# Nanobody variants against bacterial thymidylate synthase

Target, bacterial thymidylate synthase: MIELTTKIVQTPEILAASVDDETMAMDLESNNYYGMGRVGSHIWELLEQPLTIVELCSTLQKKFEVDSETCQRDVLPFVQQLVDEKLVRIVKA

Starting nanobody (VHH), numbered sequentially along the chain: EVQLVESGGGLVQPGGSLTLSCAASGSITAHEEMAWYRQAPGKKRELVAGIIEAGMKEYADSVKGRFTISRDNAKNSVYLQMNSLRAEDTAVYYCAVESGISRSVDHWGQGTLVTVSS

All structures and binding outcomes described here were computed, and none was measured.

## Backbone contacts of CDR2 and CDR3

Predicted binding after G55->Y, K57->Y and S102->Y was far worse than that of the starting design, which remained the running best. The original residues had hydrogen-bonded through their backbones to target D74, E65 and G35, respectively. Large rings may have crowded these close approaches, but the variant had no reliable pose to confirm this.

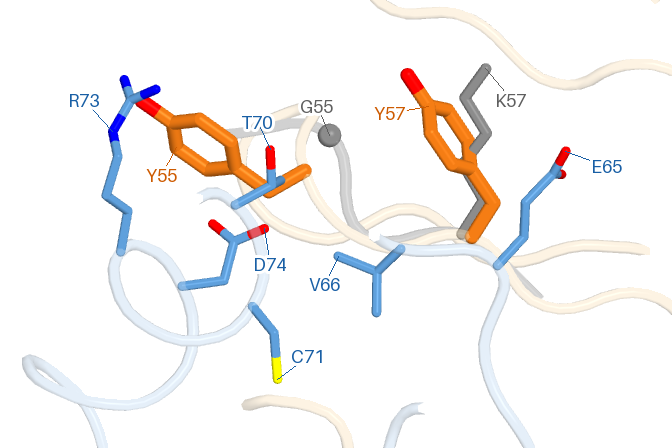
G55->Y and K57->Y laid onto the starting pose near target E65 and D74, with old side chains gray, new ones orange and target residues blue. These views use one predicted model apiece and draw its polar contacts as dashes; only those that persist from model to model count as bonds in the text.

The combination of E58->D, G100->S and S102->T was a large downgrade to predicted binding. Binder E58 had formed a salt bridge with target R38 and rested against F64, while binder G100 and S102 lay beside the target strand containing G35. The shorter aspartate may have reached R38 less easily, although the variant could not be placed with certainty.

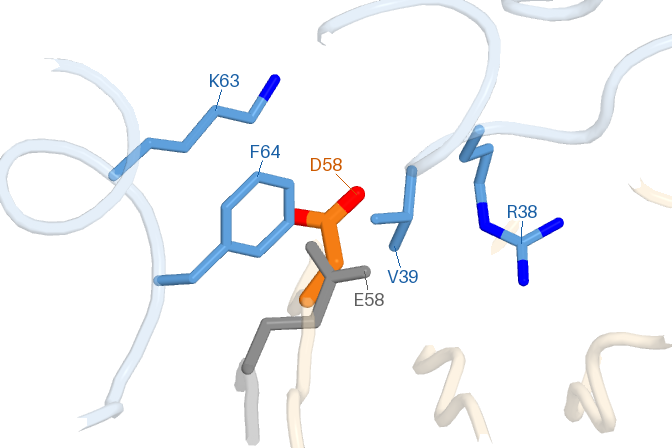
E58->D near target R38, K63 and F64.

Introduced together, Y59->F and S102->Y severely compromised the predicted affinity. Binder Y59 had only grazed target E65, whereas binder S102 had paired with the backbone of target G35. No dependable pose emerged. Each variant so far had enlarged residue 102, suggesting limited room there, but none had changed it alone.

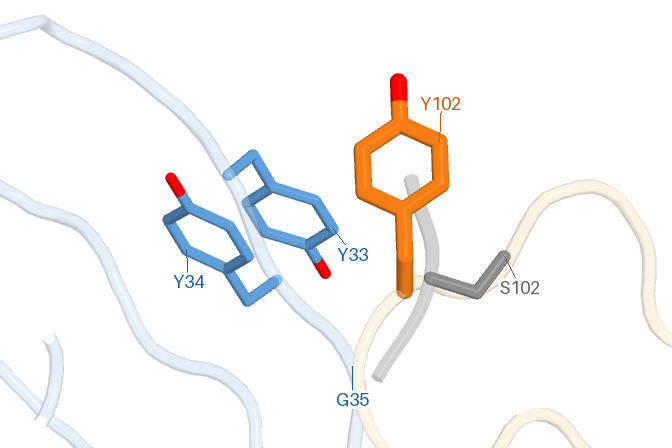
S102->Y beside target Y33, Y34 and G35.

## The hydrophobic patch around target F78

The binder bearing H31->I and I101->L was predicted to stick far less well than the running best. H31 had lain against target F78 and Q81, hydrogen-bonding to the latter, and I101 had nestled among target Y34, F78, Q81, L82 and L87. Both replacements were hydrophobic, so shape may have mattered, but the new binding mode was unresolved.

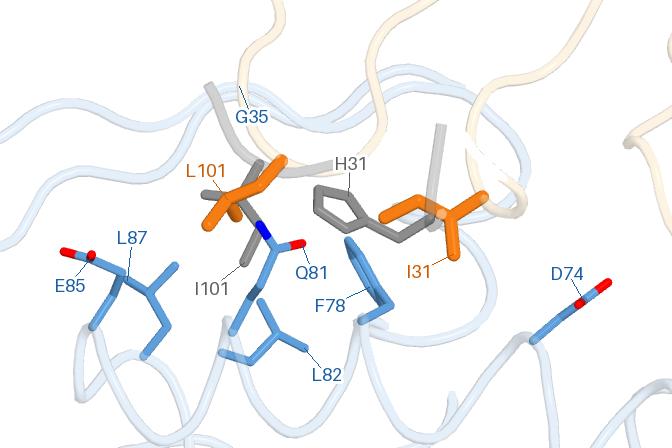
I101->L and H31->I near target F78, Q81, L82 and L87.

After E33->S, G55->R and I101->V, computed binding was far worse than that of the running best, still the starting design. The mutations removed an acid near target R38, added a long side chain beside target D74 and shortened the residue covering the hydrophobic patch. Without a trustworthy pose, any of the three remained a plausible cause.

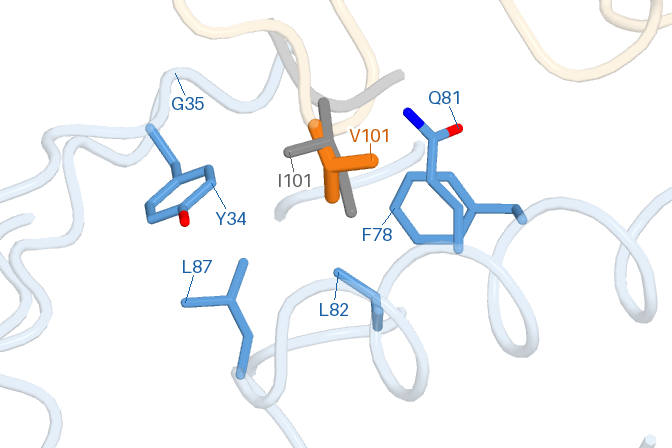
I101->V among target Y34, F78, L82 and L87.

## Target D74 and E22

The pair I52->L and D106->R was a large upgrade to predicted binding and became the running best. Leucine kept the contacts of isoleucine with target V39 and D74. D106 had placed a negative charge near target E22, whereas R106 formed a salt bridge with it, despite lying close to the positive target R38. Binder Y37 also gained a hydrogen bond to R38, while binder H31 lost its bond to target Q81. Turning repulsion into attraction was a likely explanation, though this variant did not isolate it.

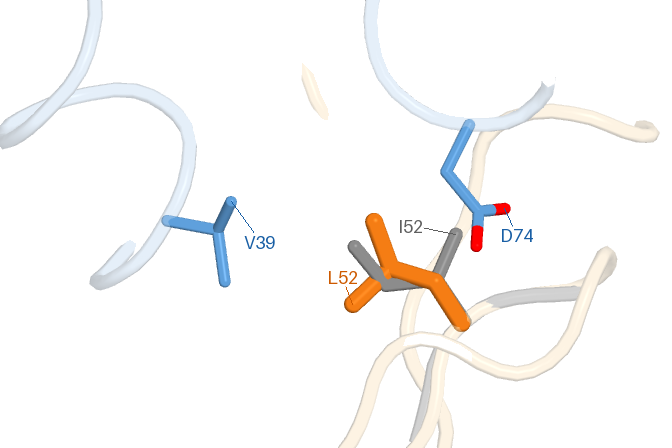
I52->L beside target V39 and D74.

Adding G50->D, L52->H and R103->Q compromised the predicted affinity. H52 hydrogen-bonded to target D74 and Q103 to the backbone of target Y33, while D50 merely brushed target R38 and V39. The binder shifted, however, losing the bonds from its E33 and Y37 to target R38 and from its E53 backbone to D74. These losses may have outweighed the new contacts.

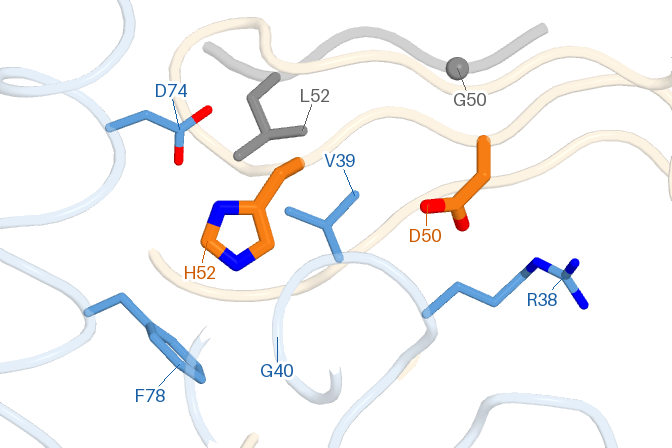
L52->H and G50->D near target R38, V39, D74 and F78.

With E53->F, K57->R and R106->D, the binder was expected to hold the target far more weakly than the running best. F53 retained the backbone bond to target D74, but R57 lost the backbone pairing with target E65. Restoring D106 removed the salt bridge to target E22, consistent with a preference for positive charge at this position.

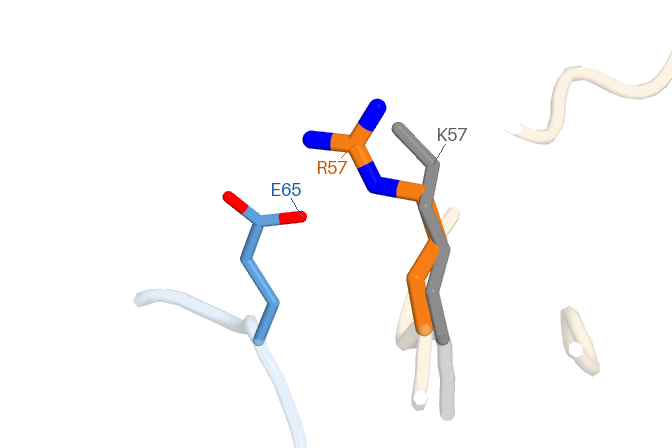
K57->R beside target E65.

Modelled binding after R103->K and R106->G was worse than that of the running best. R103 had scarcely reached target Y33, and K103 settled against target Y34. Glycine at 106, however, left no side chain to engage target E22, and the added contact apparently did not make up for the salt bridge.

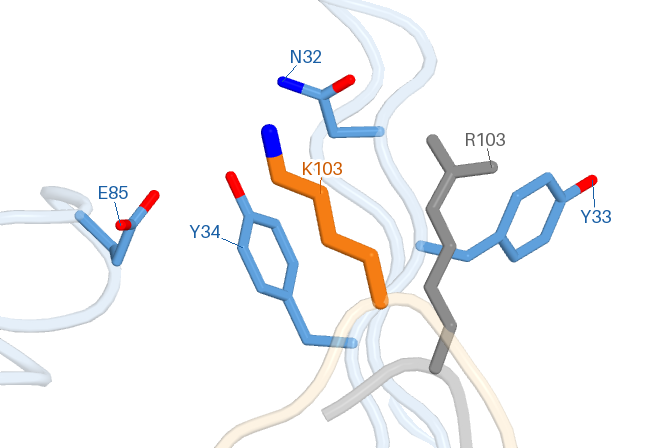
R103->K near target Y33, Y34 and E85.

## Target G37, R38 and the adjoining surface

Together, H31->L, G100->L and S104->N were an upgrade to predicted binding and were carried forward. H31 had by now rested only on target P77, whereas L31 covered P77, F78 and Q81. L100 turned glycine's glancing contacts into packing against target G40 and F78 and a backbone bond with G37. Residue 104 made no lasting contact in either form. Fuller hydrophobic coverage of F78 probably contributed to the gain.

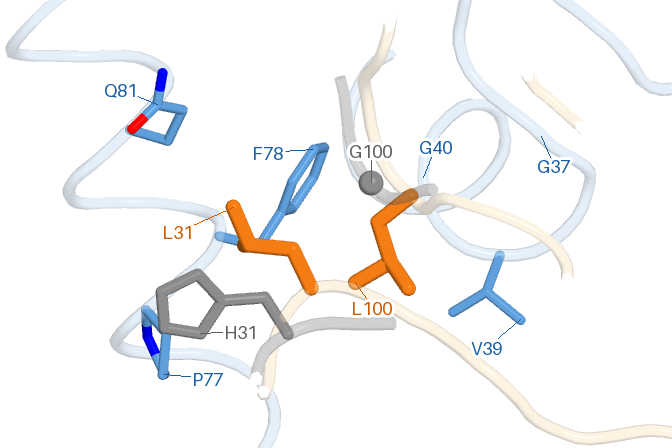
G100->L and H31->L near target G37, G40, P77 and F78.

Introduced into this new running best, L52->Y and E58->Q sharply reduced the computed affinity. Y52 touched target V39 as well as D74. Q58 stayed against target F64 but offered R38 a hydrogen bond in place of a salt bridge, and binder S99 lost its backbone bond to target G37. Either the missing charge or the larger ring could have been responsible.

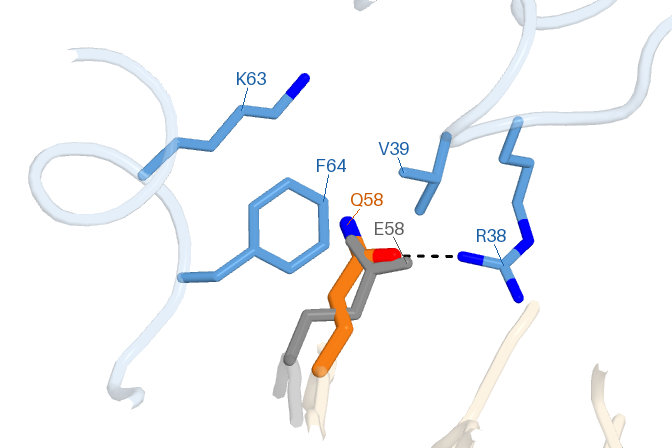
E58->Q near target R38, K63 and F64.

The binder carrying A35->V, E53->D and L100->I was predicted to stick less well than the running best. All three positions kept their contacts, but binder I101 lost its packing on target M36 and F78, and binder A30 left target P77. Branching close to the backbone at residue 100 may have disturbed its neighbour.

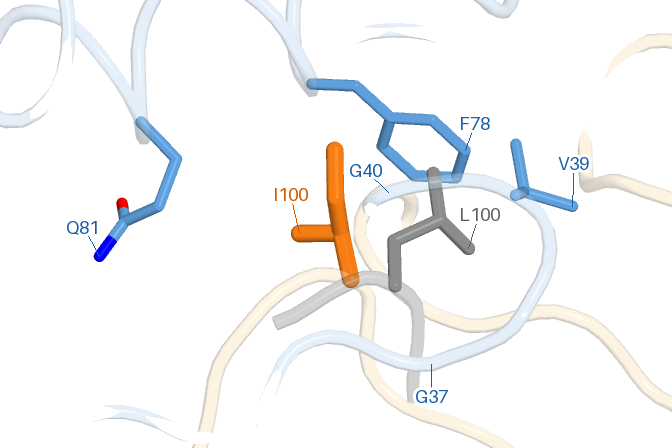
L100->I beside target G37, G40 and F78.

Predicted binding after S102->G and V105->I was better than that of the running best, and both mutations were retained. G102 preserved the backbone bond to target G35 without a side chain. V105 had lain against target G35 and M36, whereas I105 contacted G35 and E22. Elsewhere, binder E58 gained a salt bridge to target K63. Glycine's flexibility or isoleucine's extra reach may have improved the fit along the strand.

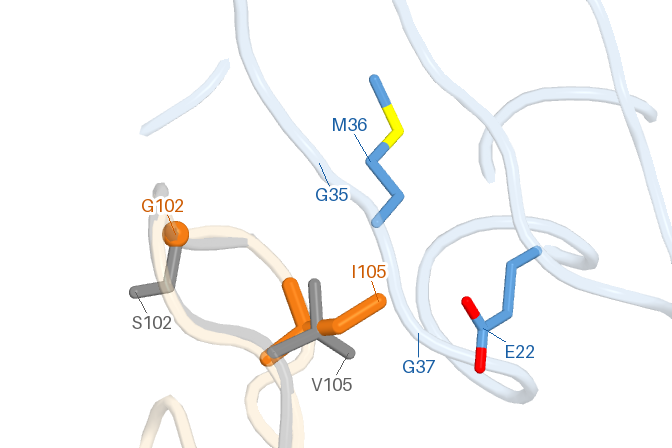
V105->I and S102->G near target E22, G35 and M36.

## The CDR2 turn and the CDR3 strand pairing

The pair E53->R and A54->Y was roughly neutral for predicted binding and was not kept. Both positions retained their backbone bonds to target D74, and Y54 extended alanine's contact with target R73 to D74 as well. Residue 53 bound through its main chain, which may explain why a charge reversal was tolerated.

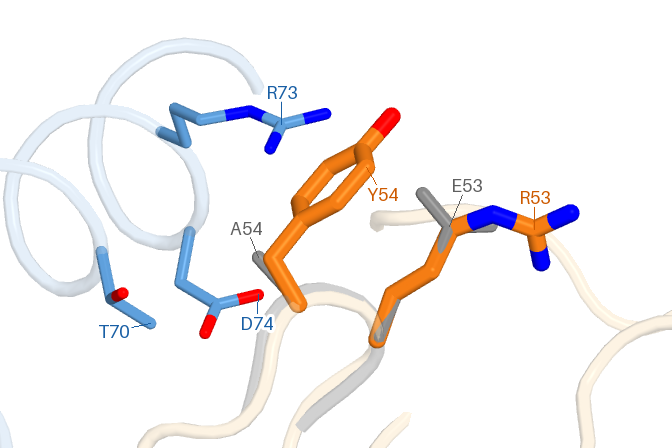
A54->Y and E53->R near target T70, R73 and D74.

Introducing E33->K and L100->Q severely compromised the modelled affinity. Binder E33 had formed a salt bridge with target R38, whereas the like-charged K33 made no stable contact, and the bridge from binder E98 to R38 also disappeared. Q100 kept its contacts with target G37 and F78 but lost G40. Both mutations plausibly mismatched their surroundings, one in charge and the other in polarity.

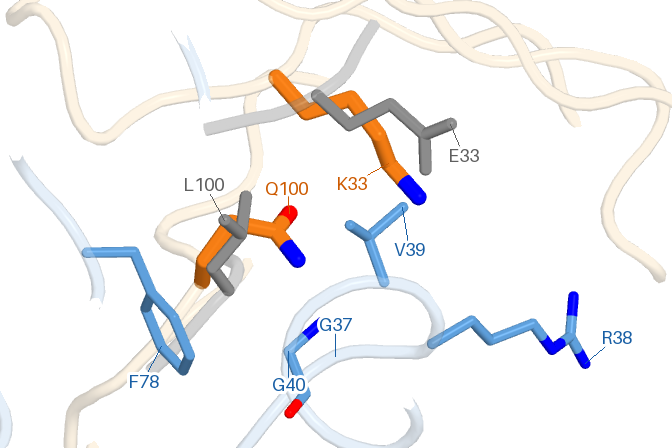
L100->Q and E33->K near target G37, R38, G40 and F78.

The binder bearing E53->I and I105->V was predicted to stick about as well as the running best, which stayed unchanged. I53 kept the backbone bond to target D74, and V105 touched target M36 in addition to E22 and G35. Binder E58 lost its bridge to target K63, suggesting that neither this bridge nor isoleucine at 105 was essential.

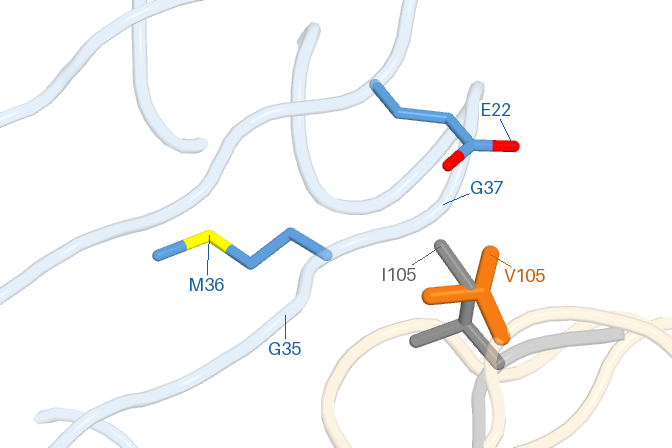
I105->V beside target E22, G35 and M36.

After G55->S and S99->K, computed binding was far worse than that of the running best. S55 added a side-chain hydrogen bond to target D74, but K99 lost the backbone pairing with target G37. The binder moved, breaking the bridge from its E33 to target R38 and drawing its L52 away from D74. At least one of the larger residues probably did not fit the earlier pose.

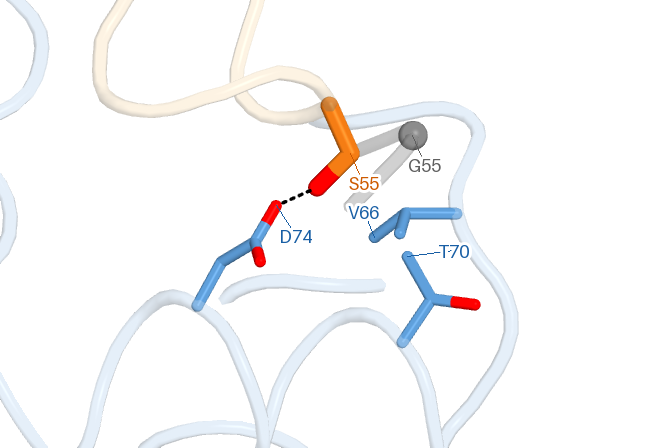
G55->S near target V66, T70 and D74.

Combining L52->K with G55->N was a large downgrade to predicted binding. L52 had rested against target D74, and the G55 backbone had hydrogen-bonded to it. Neither replacement maintained contact with the target, and binder E53 also lost its bond to D74, suggesting that the CDR2 turn had loosened its grip on that residue.

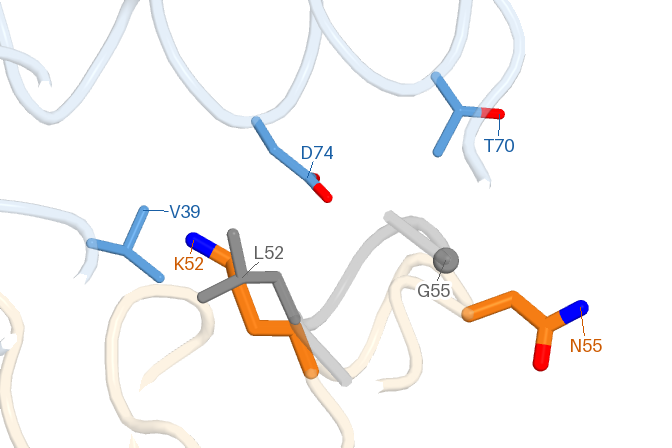
L52->K and G55->N near target V39, T70 and D74.

Introduced into the binder, G102->T and R106->N greatly lowered the expected affinity. T102 kept the backbone bond to target G35, but the neutral N106 lost the salt bridge to target E22. Binder S99 and I105 also lost their contacts with target G37 and G35, respectively. The missing charge and a disturbed strand pairing may both have contributed.

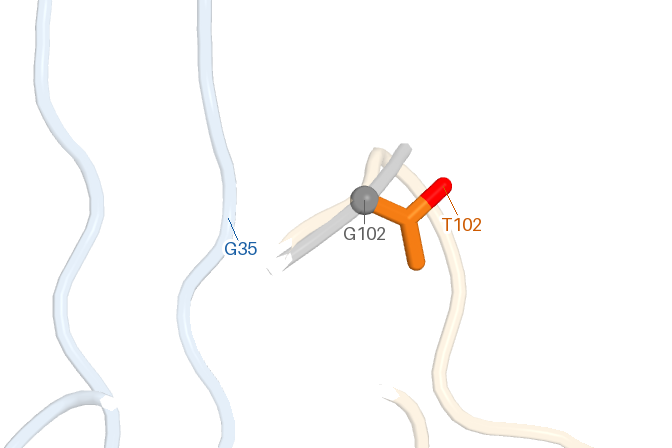
G102->T beside target G35.

## The interface as a whole

The best design overall carried H31->L, I52->L, G100->L, S102->G, S104->N, V105->I and D106->R. It was predicted to bind far better than the starting design, with a well-defined modelled interface.

Its sequence was: EVQLVESGGGLVQPGGSLTLSCAASGSITALEEMAWYRQAPGKKRELVAGILEAGMKEYADSVKGRFTISRDNAKNSVYLQMNSLRAEDTAVYYCAVESLIGRNIRHWGQGTLVTVSS

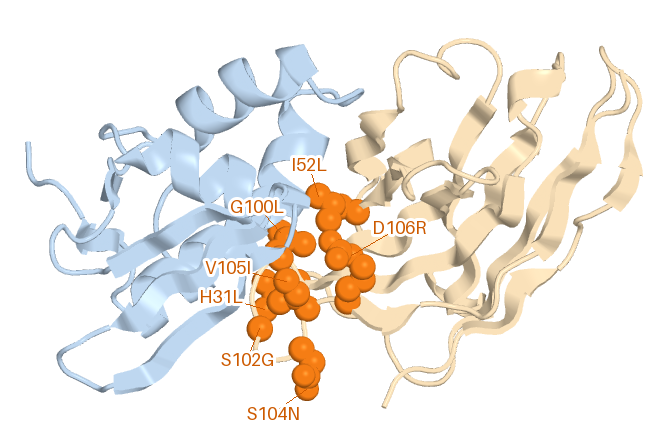
The final complex, with the target pale blue, the binder pale orange and side chains that differ from the start as orange spheres.

The predictions favored a binder that complemented the target's charges. Arginine at binder position 106 paired with target E22, and the binder's glutamates at 33, 58 and 98 surrounded target R38. They also favored hydrophobic coverage of target F78 by binder L31, L100 and I101, with either valine or isoleucine at 105 against target G35. In CDR2, L52 lay against target D74, and M56, which was never varied, contacted target F64, V66, C71 and D74.

Backbone hydrogen bonds carried much of the remaining interface: binder residues 53 to 56 held target D74, binder K57 paired with target E65, and CDR3 paired with target G35 and G37. Here the predictions favored small residues, with glycine at binder positions 55 and 102 and serine at 99, while position 53 tolerated very different side chains. They disfavored enlarging those small residues, replacing L52 with a charged or aromatic residue, and removing the charges facing E22 and R38. Because every variant combined mutations, these preferences remained inferences from recurring patterns.